User: What surface of the nucleoid-associated protein Atu0095 does this minibinder cover?

Target: MRDIMGMMGKVKEMQSKMEKVQQEIAALEIEGRAGGGLVTVILNGKGEMRGLKIDPSLFKEDEVEILEDLIVAAHKDAKEKGEAQAQEKMADLTAGLPLPPGMKLPF

Starting binder: SVAERIEEAERQIERYVETIPVDPPDKRLLRELVEELRDPGATYREKAELLQRLIAALEEVAAQLPEARSDAEVLIERAAELLDIVERLAA

The two are predicted to dock like this:
Amino acid sequence: MRDIMGMMGKVKEMQSKMEKVQQEIAALEIEGRAGGGLVTVILNGKGEMRGLKIDPSLFKEDEVEILEDLIVAAHKDAKEKGEAQAQEKMADLTAGLPLPPGMKLPF
Amino acid sequence: SVAERIEEAERQIERYVETIPVDPPDKRLLRELVEELRDPGATYREKAELLQRLIAALEEVAAQLPEARSDAEVLIERAAELLDIVERLAA
Repeated sequence: MRDIMGMMGKVKEMQSKMEKVQQEIAALEIEGRAGGGLVTVILNGKGEMRGLKIDPSLFKEDEVEILEDLIVAAHKDAKEKGEAQAQEKMADLTAGLPLPPGMKLPF
Repeated sequence: SVAERIEEAERQIERYVETIPVDPPDKRLLRELVEELRDPGATYREKAELLQRLIAALEEVAAQLPEARSDAEVLIERAAELLDIVERLAA
């Protein structure tokens, strides 16, 4: 009985820490760039787009397709950076915490 | 038409090359490959060979230059799509 309740207390503590880390990840602001900065995409840590900045030099009649590709490239850059930052935060959480046998992380 | 699609893809590749943040010697190499690709005298087999060389150069950019990696990867996708079309026509 006490060993089970003690393990349940550790599980609750881990869940609380993970929720806090997930909130910290969601609050991240990640900037991705393409074309040497002609396009910038801003994501939060959940991957939601929060902003898009386009250099006015790209607003030409026959350059829509290059603008589209630059947006894709900037988003790709932001996504890779955001995943790296989120992984770093989660790794910091789990570095000093042994998991009970059979327990999975919620991500 | 297919010919118009090829020309449009070539123009898109050419314009994107101008945006990639690489040093002048690497930029010149990419420009030269695209210039040859767009030569009116180039056969579809020659275009396929040029696209393969362009992809290889962009793969090196992606591997060596983190600041240009996403640009290079998108441009590789466009070049690969064109290569597929051109290889079918060269058959």

Reply: It covers a largely acidic helical face, from target Glu65 to Glu80, and the neighbouring strands and loop from Ala34 to Leu38. The binder meets them mainly with helices 1 and 4. All structures and outcomes here are computed predictions about the interface, not measurements. Each mutant is built on and compared with the incumbent, the best design so far.

User: Give me a call on p.Tyr16Leu/p.Glu73Met: keep, cut, or indifferent?

Reply: Cut; predicted binding worsens sharply. Binder Tyr16 rests against target Ile66, Asp69 and Leu70, while binder Glu73 forms a salt bridge with target Lys76. The mutant cannot be placed reliably. Losing the ring, the charge or both could be responsible.

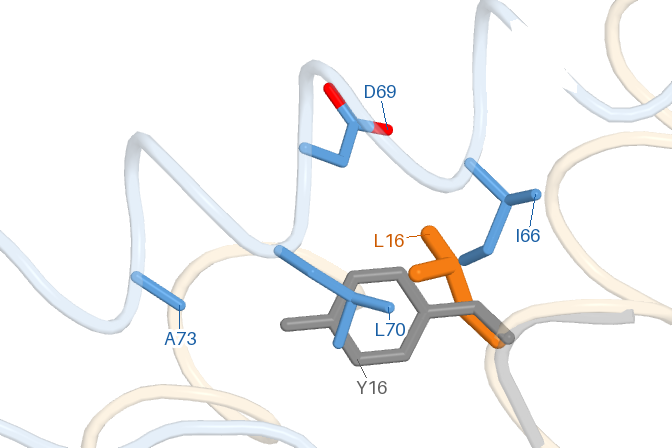
The p.Tyr16Leu change is laid onto the earlier pose, with the old side chain gray, the new one orange, and target Ile66, Asp69, Leu70 and Ala73 blue. Throughout, dashed lines are the polar contacts of just the one model drawn; the text follows the consensus of the predictions, so the two can differ.

User: Is binding lower or higher after p.Asp71Thr?

Reply: Much lower, by prediction. Binder Asp71 touches target Ala34 and hydrogen-bonds to the backbone of Gly35. With threonine, no dependable pose emerges, perhaps because its branched, neutral side chain cannot reproduce that bond.

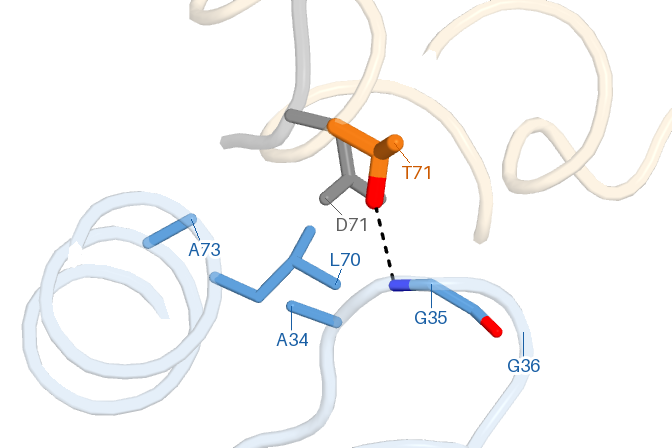
The p.Asp71Thr change appears with target Ala34, Gly35, Gly36, Leu70 and Ala73.

User: Determine whether binding rises after p.Gln12Leu.

Reply: Yes, it is predicted to rise, and this mutant becomes the incumbent. Binder Gln12 lies against target Glu65 and hydrogen-bonds to Asp69; leucine keeps only the Glu65 contact. The contacts do not explain the gain, though leucine's preference for helices may steady helix 1.

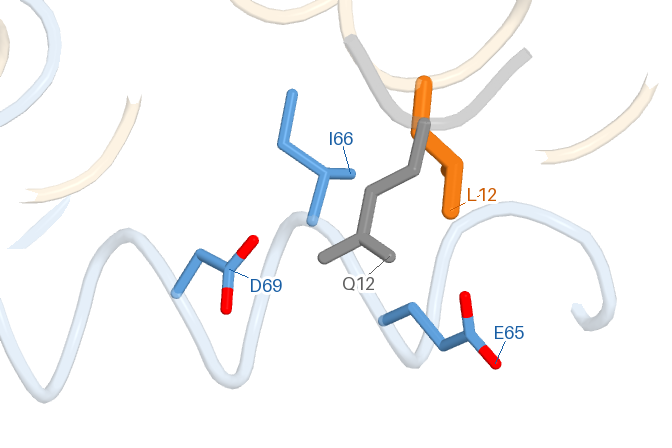
Target Glu65, Ile66 and Asp69 are drawn around p.Gln12Leu.

User: I only have budget for mutants that improve binding. Does p.Asp71Gln qualify?

Reply: It doesn't; computed binding goes far down, and the pose is uncertain. Glutamine can form hydrogen bonds, but it is uncharged and longer than aspartate, so it may fit poorly against target Ala34 and Gly35.

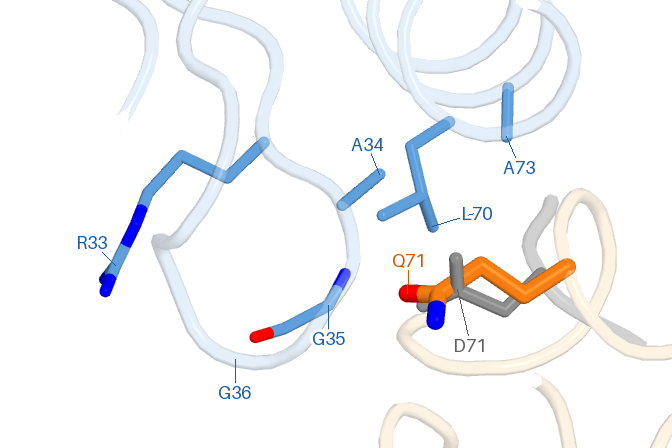
The p.Asp71Gln change appears with target Arg33, Ala34, Gly35, Gly36, Leu70 and Ala73.

User: What is your call on p.Arg15His: keep, cut, or indifferent?

Reply: Cut; modelled binding worsens greatly. In the incumbent, Arg15 on helix 1 pairs with target Glu63 and leans on Ile66. The mutant has no trustworthy placement. Histidine, shorter and mostly neutral, probably cannot replace that salt bridge.

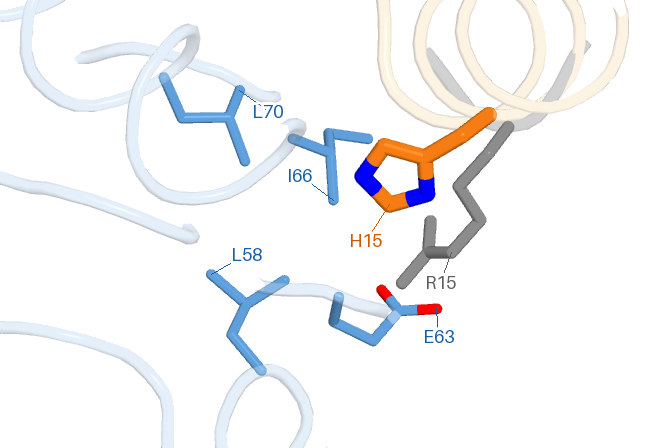
The p.Arg15His change is overlaid on the earlier pose beside target Leu58, Glu63, Ile66 and Leu70.

User: Does p.Arg11Tyr leave binding lower or higher?

Reply: Lower, in the prediction. Binder Arg11 hydrogen-bonds to the backbone of target Asp62, whereas tyrosine bonds to Glu63. Elsewhere, binder Tyr16 loses target Ile66, and binder Arg15 nears the like-charged target Lys60. These costs may outweigh the relief of binder Glu8 no longer sitting near target Glu65.

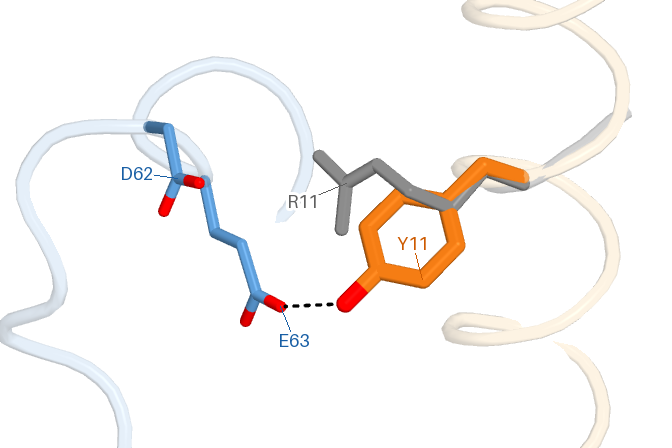
Target Asp62 and Glu63 are shown with p.Arg11Tyr.

User: Determine whether binding rises after p.Glu8Lys/p.Val74Tyr.

Reply: No, it is predicted to fall steeply, with no reliable pose. Binder Glu8 sits near the like-charged target Glu65, and binder Val74 fits against target Asp69 and Ala73. Lysine should suit an acidic neighbour, so crowding by tyrosine is plausible, but neither change is tested alone.

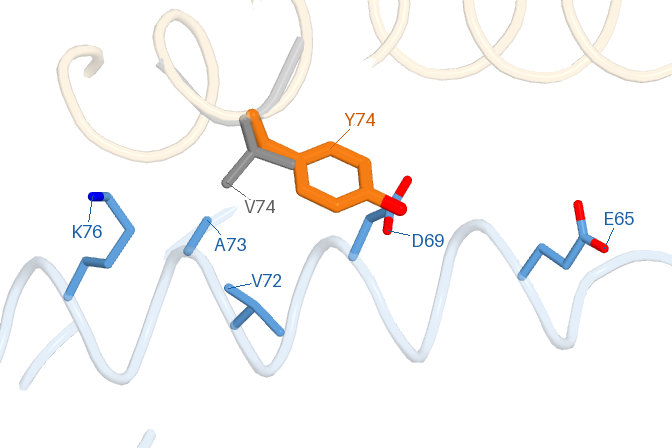
The p.Val74Tyr change is laid onto the earlier pose with target Glu65, Asp69, Val72, Ala73 and Lys76.

User: My budget covers only improvements in binding. Does p.Ala79Lys qualify?

Reply: It doesn't; expected binding drops a long way. Ala79, on binder helix 4, has no consistent contact with the target, and the mutant's placement is unresolved. The contacts leave this result unexplained.

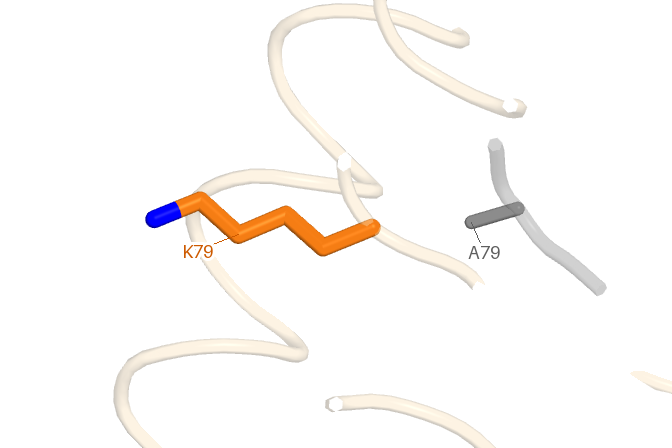
The p.Ala79Lys change is overlaid on the earlier pose, with no target residue near enough to draw.

User: Give me a call on p.Glu8Arg/p.Leu12His: keep, cut, or indifferent?

Reply: Keep; predicted binding improves, making this the incumbent. Binder Arg8 replaces the repulsion with target Glu65 by a salt bridge. Binder His12 retains leucine's contact with target Glu65, adds Ile66 and Asp69, and hydrogen-bonds to the latter. Binder Thr19 also picks up target Leu70. This mutant alone cannot divide the credit between the changes.

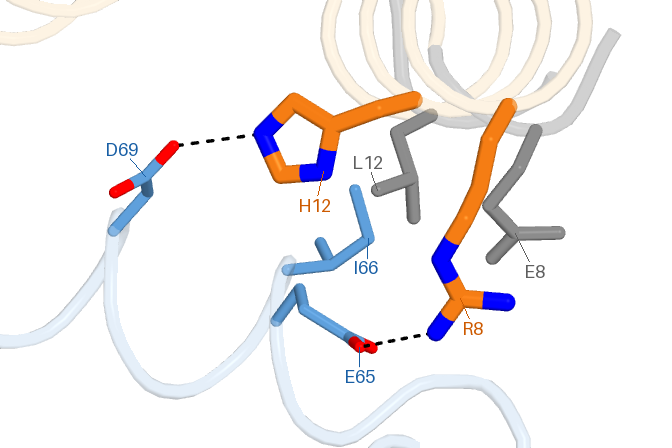
The changes p.Glu8Arg/p.Leu12His appear with target Glu65, Ile66 and Asp69.

User: Is binding lower or higher after p.His12Leu?

Reply: Neither; it is computed to be essentially the same, so His12 stays. Leucine touches target Glu65 and Ile66 but gives up Asp69, and binder Thr19 loses target Leu70. Since those contacts seem dispensable, the preceding gain probably comes mostly from position 8.

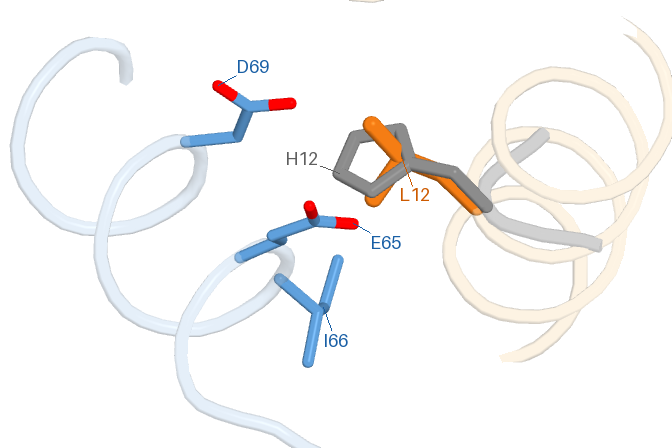
Target Glu65, Ile66 and Asp69 are drawn around p.His12Leu.

User: Determine whether binding rises with p.Ser70Asn.

Reply: No, modelled binding falls. Binder Ser70 touches target Ala73 and hydrogen-bonds to the backbone of Asp77. Asparagine touches target Ala73 and Lys76 and bonds to Glu80 instead. Packing is also lost between binder His12 and target Asp69, and between binder Glu73 and target Lys76. The larger side chain may unsettle a close fit.

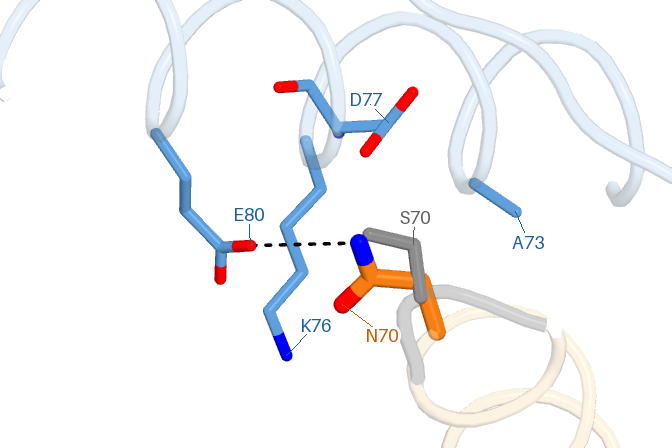
The p.Ser70Asn change appears with target Ala73, Lys76, Asp77 and Glu80.

User: I can only pay for better binding. Does p.Val74Ser qualify?

Reply: It doesn't; predicted binding goes down. Valine sits against target Asp69 and Ala73, which serine only grazes. Binder Thr19 and Glu73 also lose their packing against target Leu70 and Lys76, respectively. A small polar side chain probably leaves this spot underfilled.

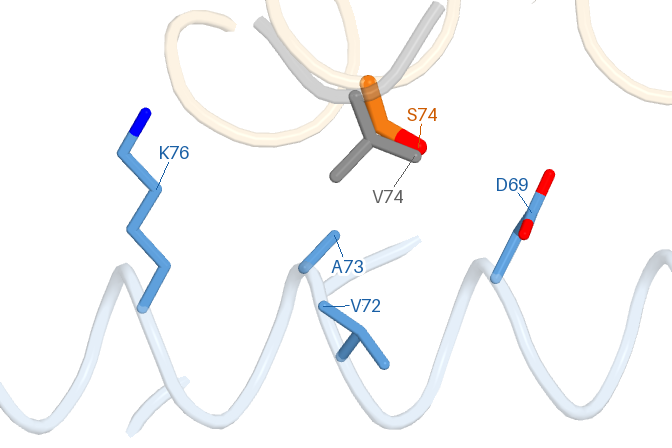
Target Asp69, Val72, Ala73 and Lys76 are shown with p.Val74Ser.

User: Your call on p.Thr19Val: keep, cut, or indifferent?

Reply: Keep; computed binding improves, and this is the new incumbent. Thr19, on binder helix 1, contacts target Leu38 and Leu70; valine contacts Gly35 and Leu38. Exchanging a hydroxyl for a methyl preserves the branched shape and likely suits this nonpolar patch better.

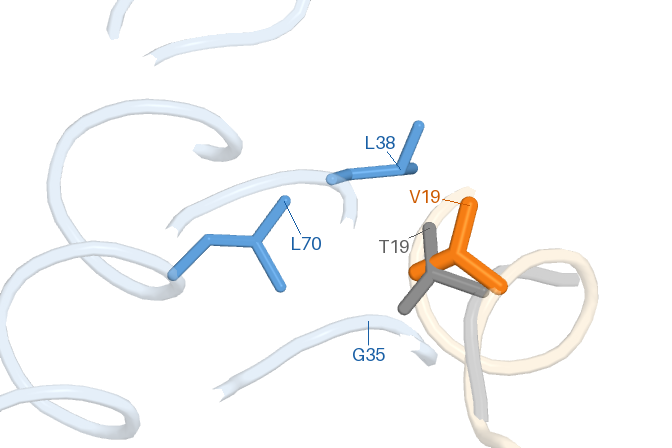
The p.Thr19Val change appears with target Gly35, Leu38 and Leu70.

User: Is binding lower or higher after p.Arg8Asn?

Reply: Neither; the prediction is about the same, and Arg8 stays. Asparagine gives up the salt bridge to target Glu65 and makes no lasting contact. This suggests that removing the original negative charge matters more than adding a positive one.

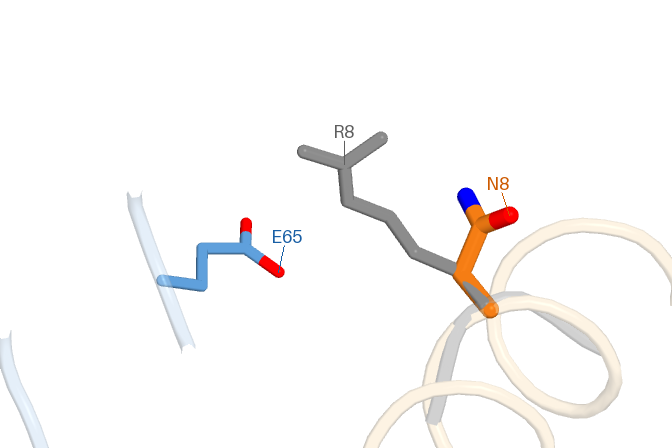
Target Glu65 is drawn beside p.Arg8Asn.

User: Determine whether binding rises after p.Arg15Met/p.Asp71Lys.

Reply: No, expected binding falls heavily, and no convincing pose remains. Methionine lacks the charge that binder Arg15 offers target Glu63, while lysine puts a long, positive side chain where binder Asp71 meets target Ala34 and Gly35. Either change could account for the loss.

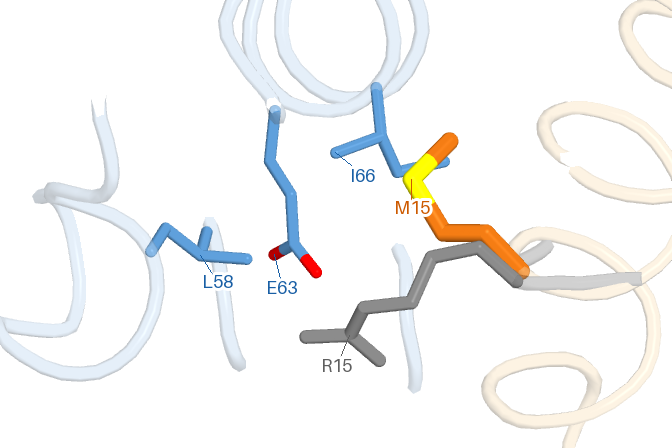
The p.Arg15Met change is laid onto the earlier pose with target Leu58, Glu63 and Ile66.

User: With budget only for improved binding, does p.His12Arg/p.Asp71Ser qualify?

Reply: It doesn't; predicted binding goes far down. Binder Arg12 keeps target Glu65 and forms a salt bridge with Asp69, but loses Ile66. Binder Ser71 merely brushes target Ala34, Gly35 and Ala73, without the backbone hydrogen bond. Binder Pro21 and Ser70 also lose target Gly36 and Ala73, respectively. Earlier mutants cast suspicion on position 71, though the changes are not separated here.

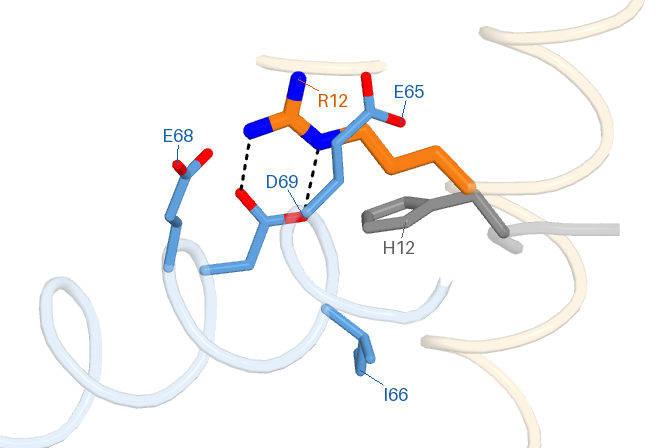
The p.His12Arg change appears with target Glu65, Ile66, Glu68 and Asp69.

User: Give me a call on p.Tyr16Ile/p.Arg69Asn: keep, cut, or indifferent?

Reply: Cut; modelled binding worsens greatly. Binder Ile16 keeps target Asp69 but loses Ile66 and Leu70, and binder Asn69 drops the salt bridge to target Glu80. Binder His12, Ser70 and Glu73 each lose some packing, and Arg15 approaches the positive target Lys60. Both helices seem less well seated, and neither change can be blamed alone.

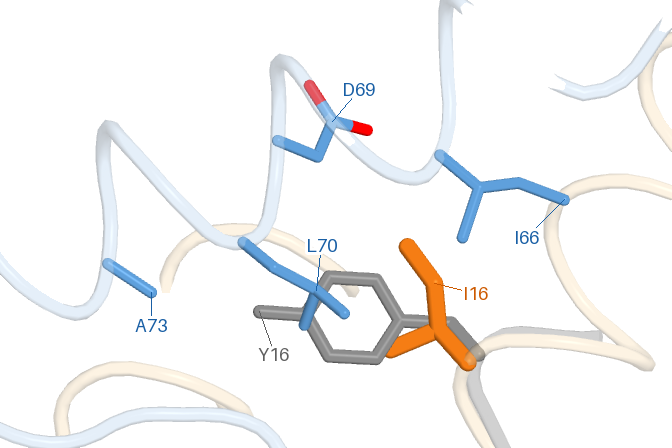
Target Ile66, Asp69, Leu70 and Ala73 are shown with p.Tyr16Ile.

User: Which design ranks highest overall?

Reply: The incumbent, which carries p.Glu8Arg/p.Gln12His/p.Thr19Val relative to the start. Its predicted binding is far better than the starting binder's, and its interface is modelled with confidence.

Final binder: SVAERIERAERHIERYVEVIPVDPPDKRLLRELVEELRDPGATYREKAELLQRLIAALEEVAAQLPEARSDAEVLIERAAELLDIVERLAA

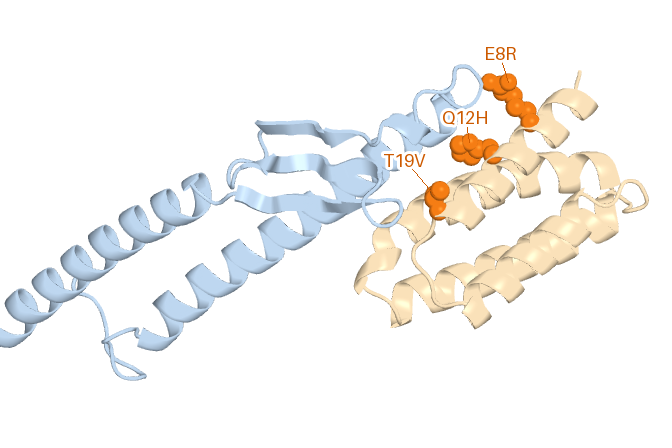
The whole final complex shows the target in pale blue and the binder in pale orange, with side chains that differ from the start as orange spheres.

User: What does this target want from a binder?

Reply: On binder helix 1, the predictions favor Arg15 reaching target Glu63 and a nonpolar Val19 beside target Leu38. Binder position 8 does well with a positive or neutral side chain near target Glu65, and position 12 with histidine or leucine. Binder Tyr16 looks worth keeping over target Ile66 and Leu70, although it is only ever replaced alongside another change.

On helix 4, they favor a close fit: a small Ser70 bonding to the backbone of target Asp77, Asp71 bonding to that of target Gly35, and a compact, nonpolar Val74 against target Ala73. Binder Arg69, Glu73 and Arg78 supply salt bridges to target Glu80, Lys76 and Asp69, respectively, though none is tested alone.

The predictions argue most consistently against replacing binder Asp71. They also disfavor histidine at binder position 15, tyrosine at 11, asparagine at 70, serine at 74 and probably an acid at 8, along with lysine at 79, even though the alanine there makes no steady contact with the target.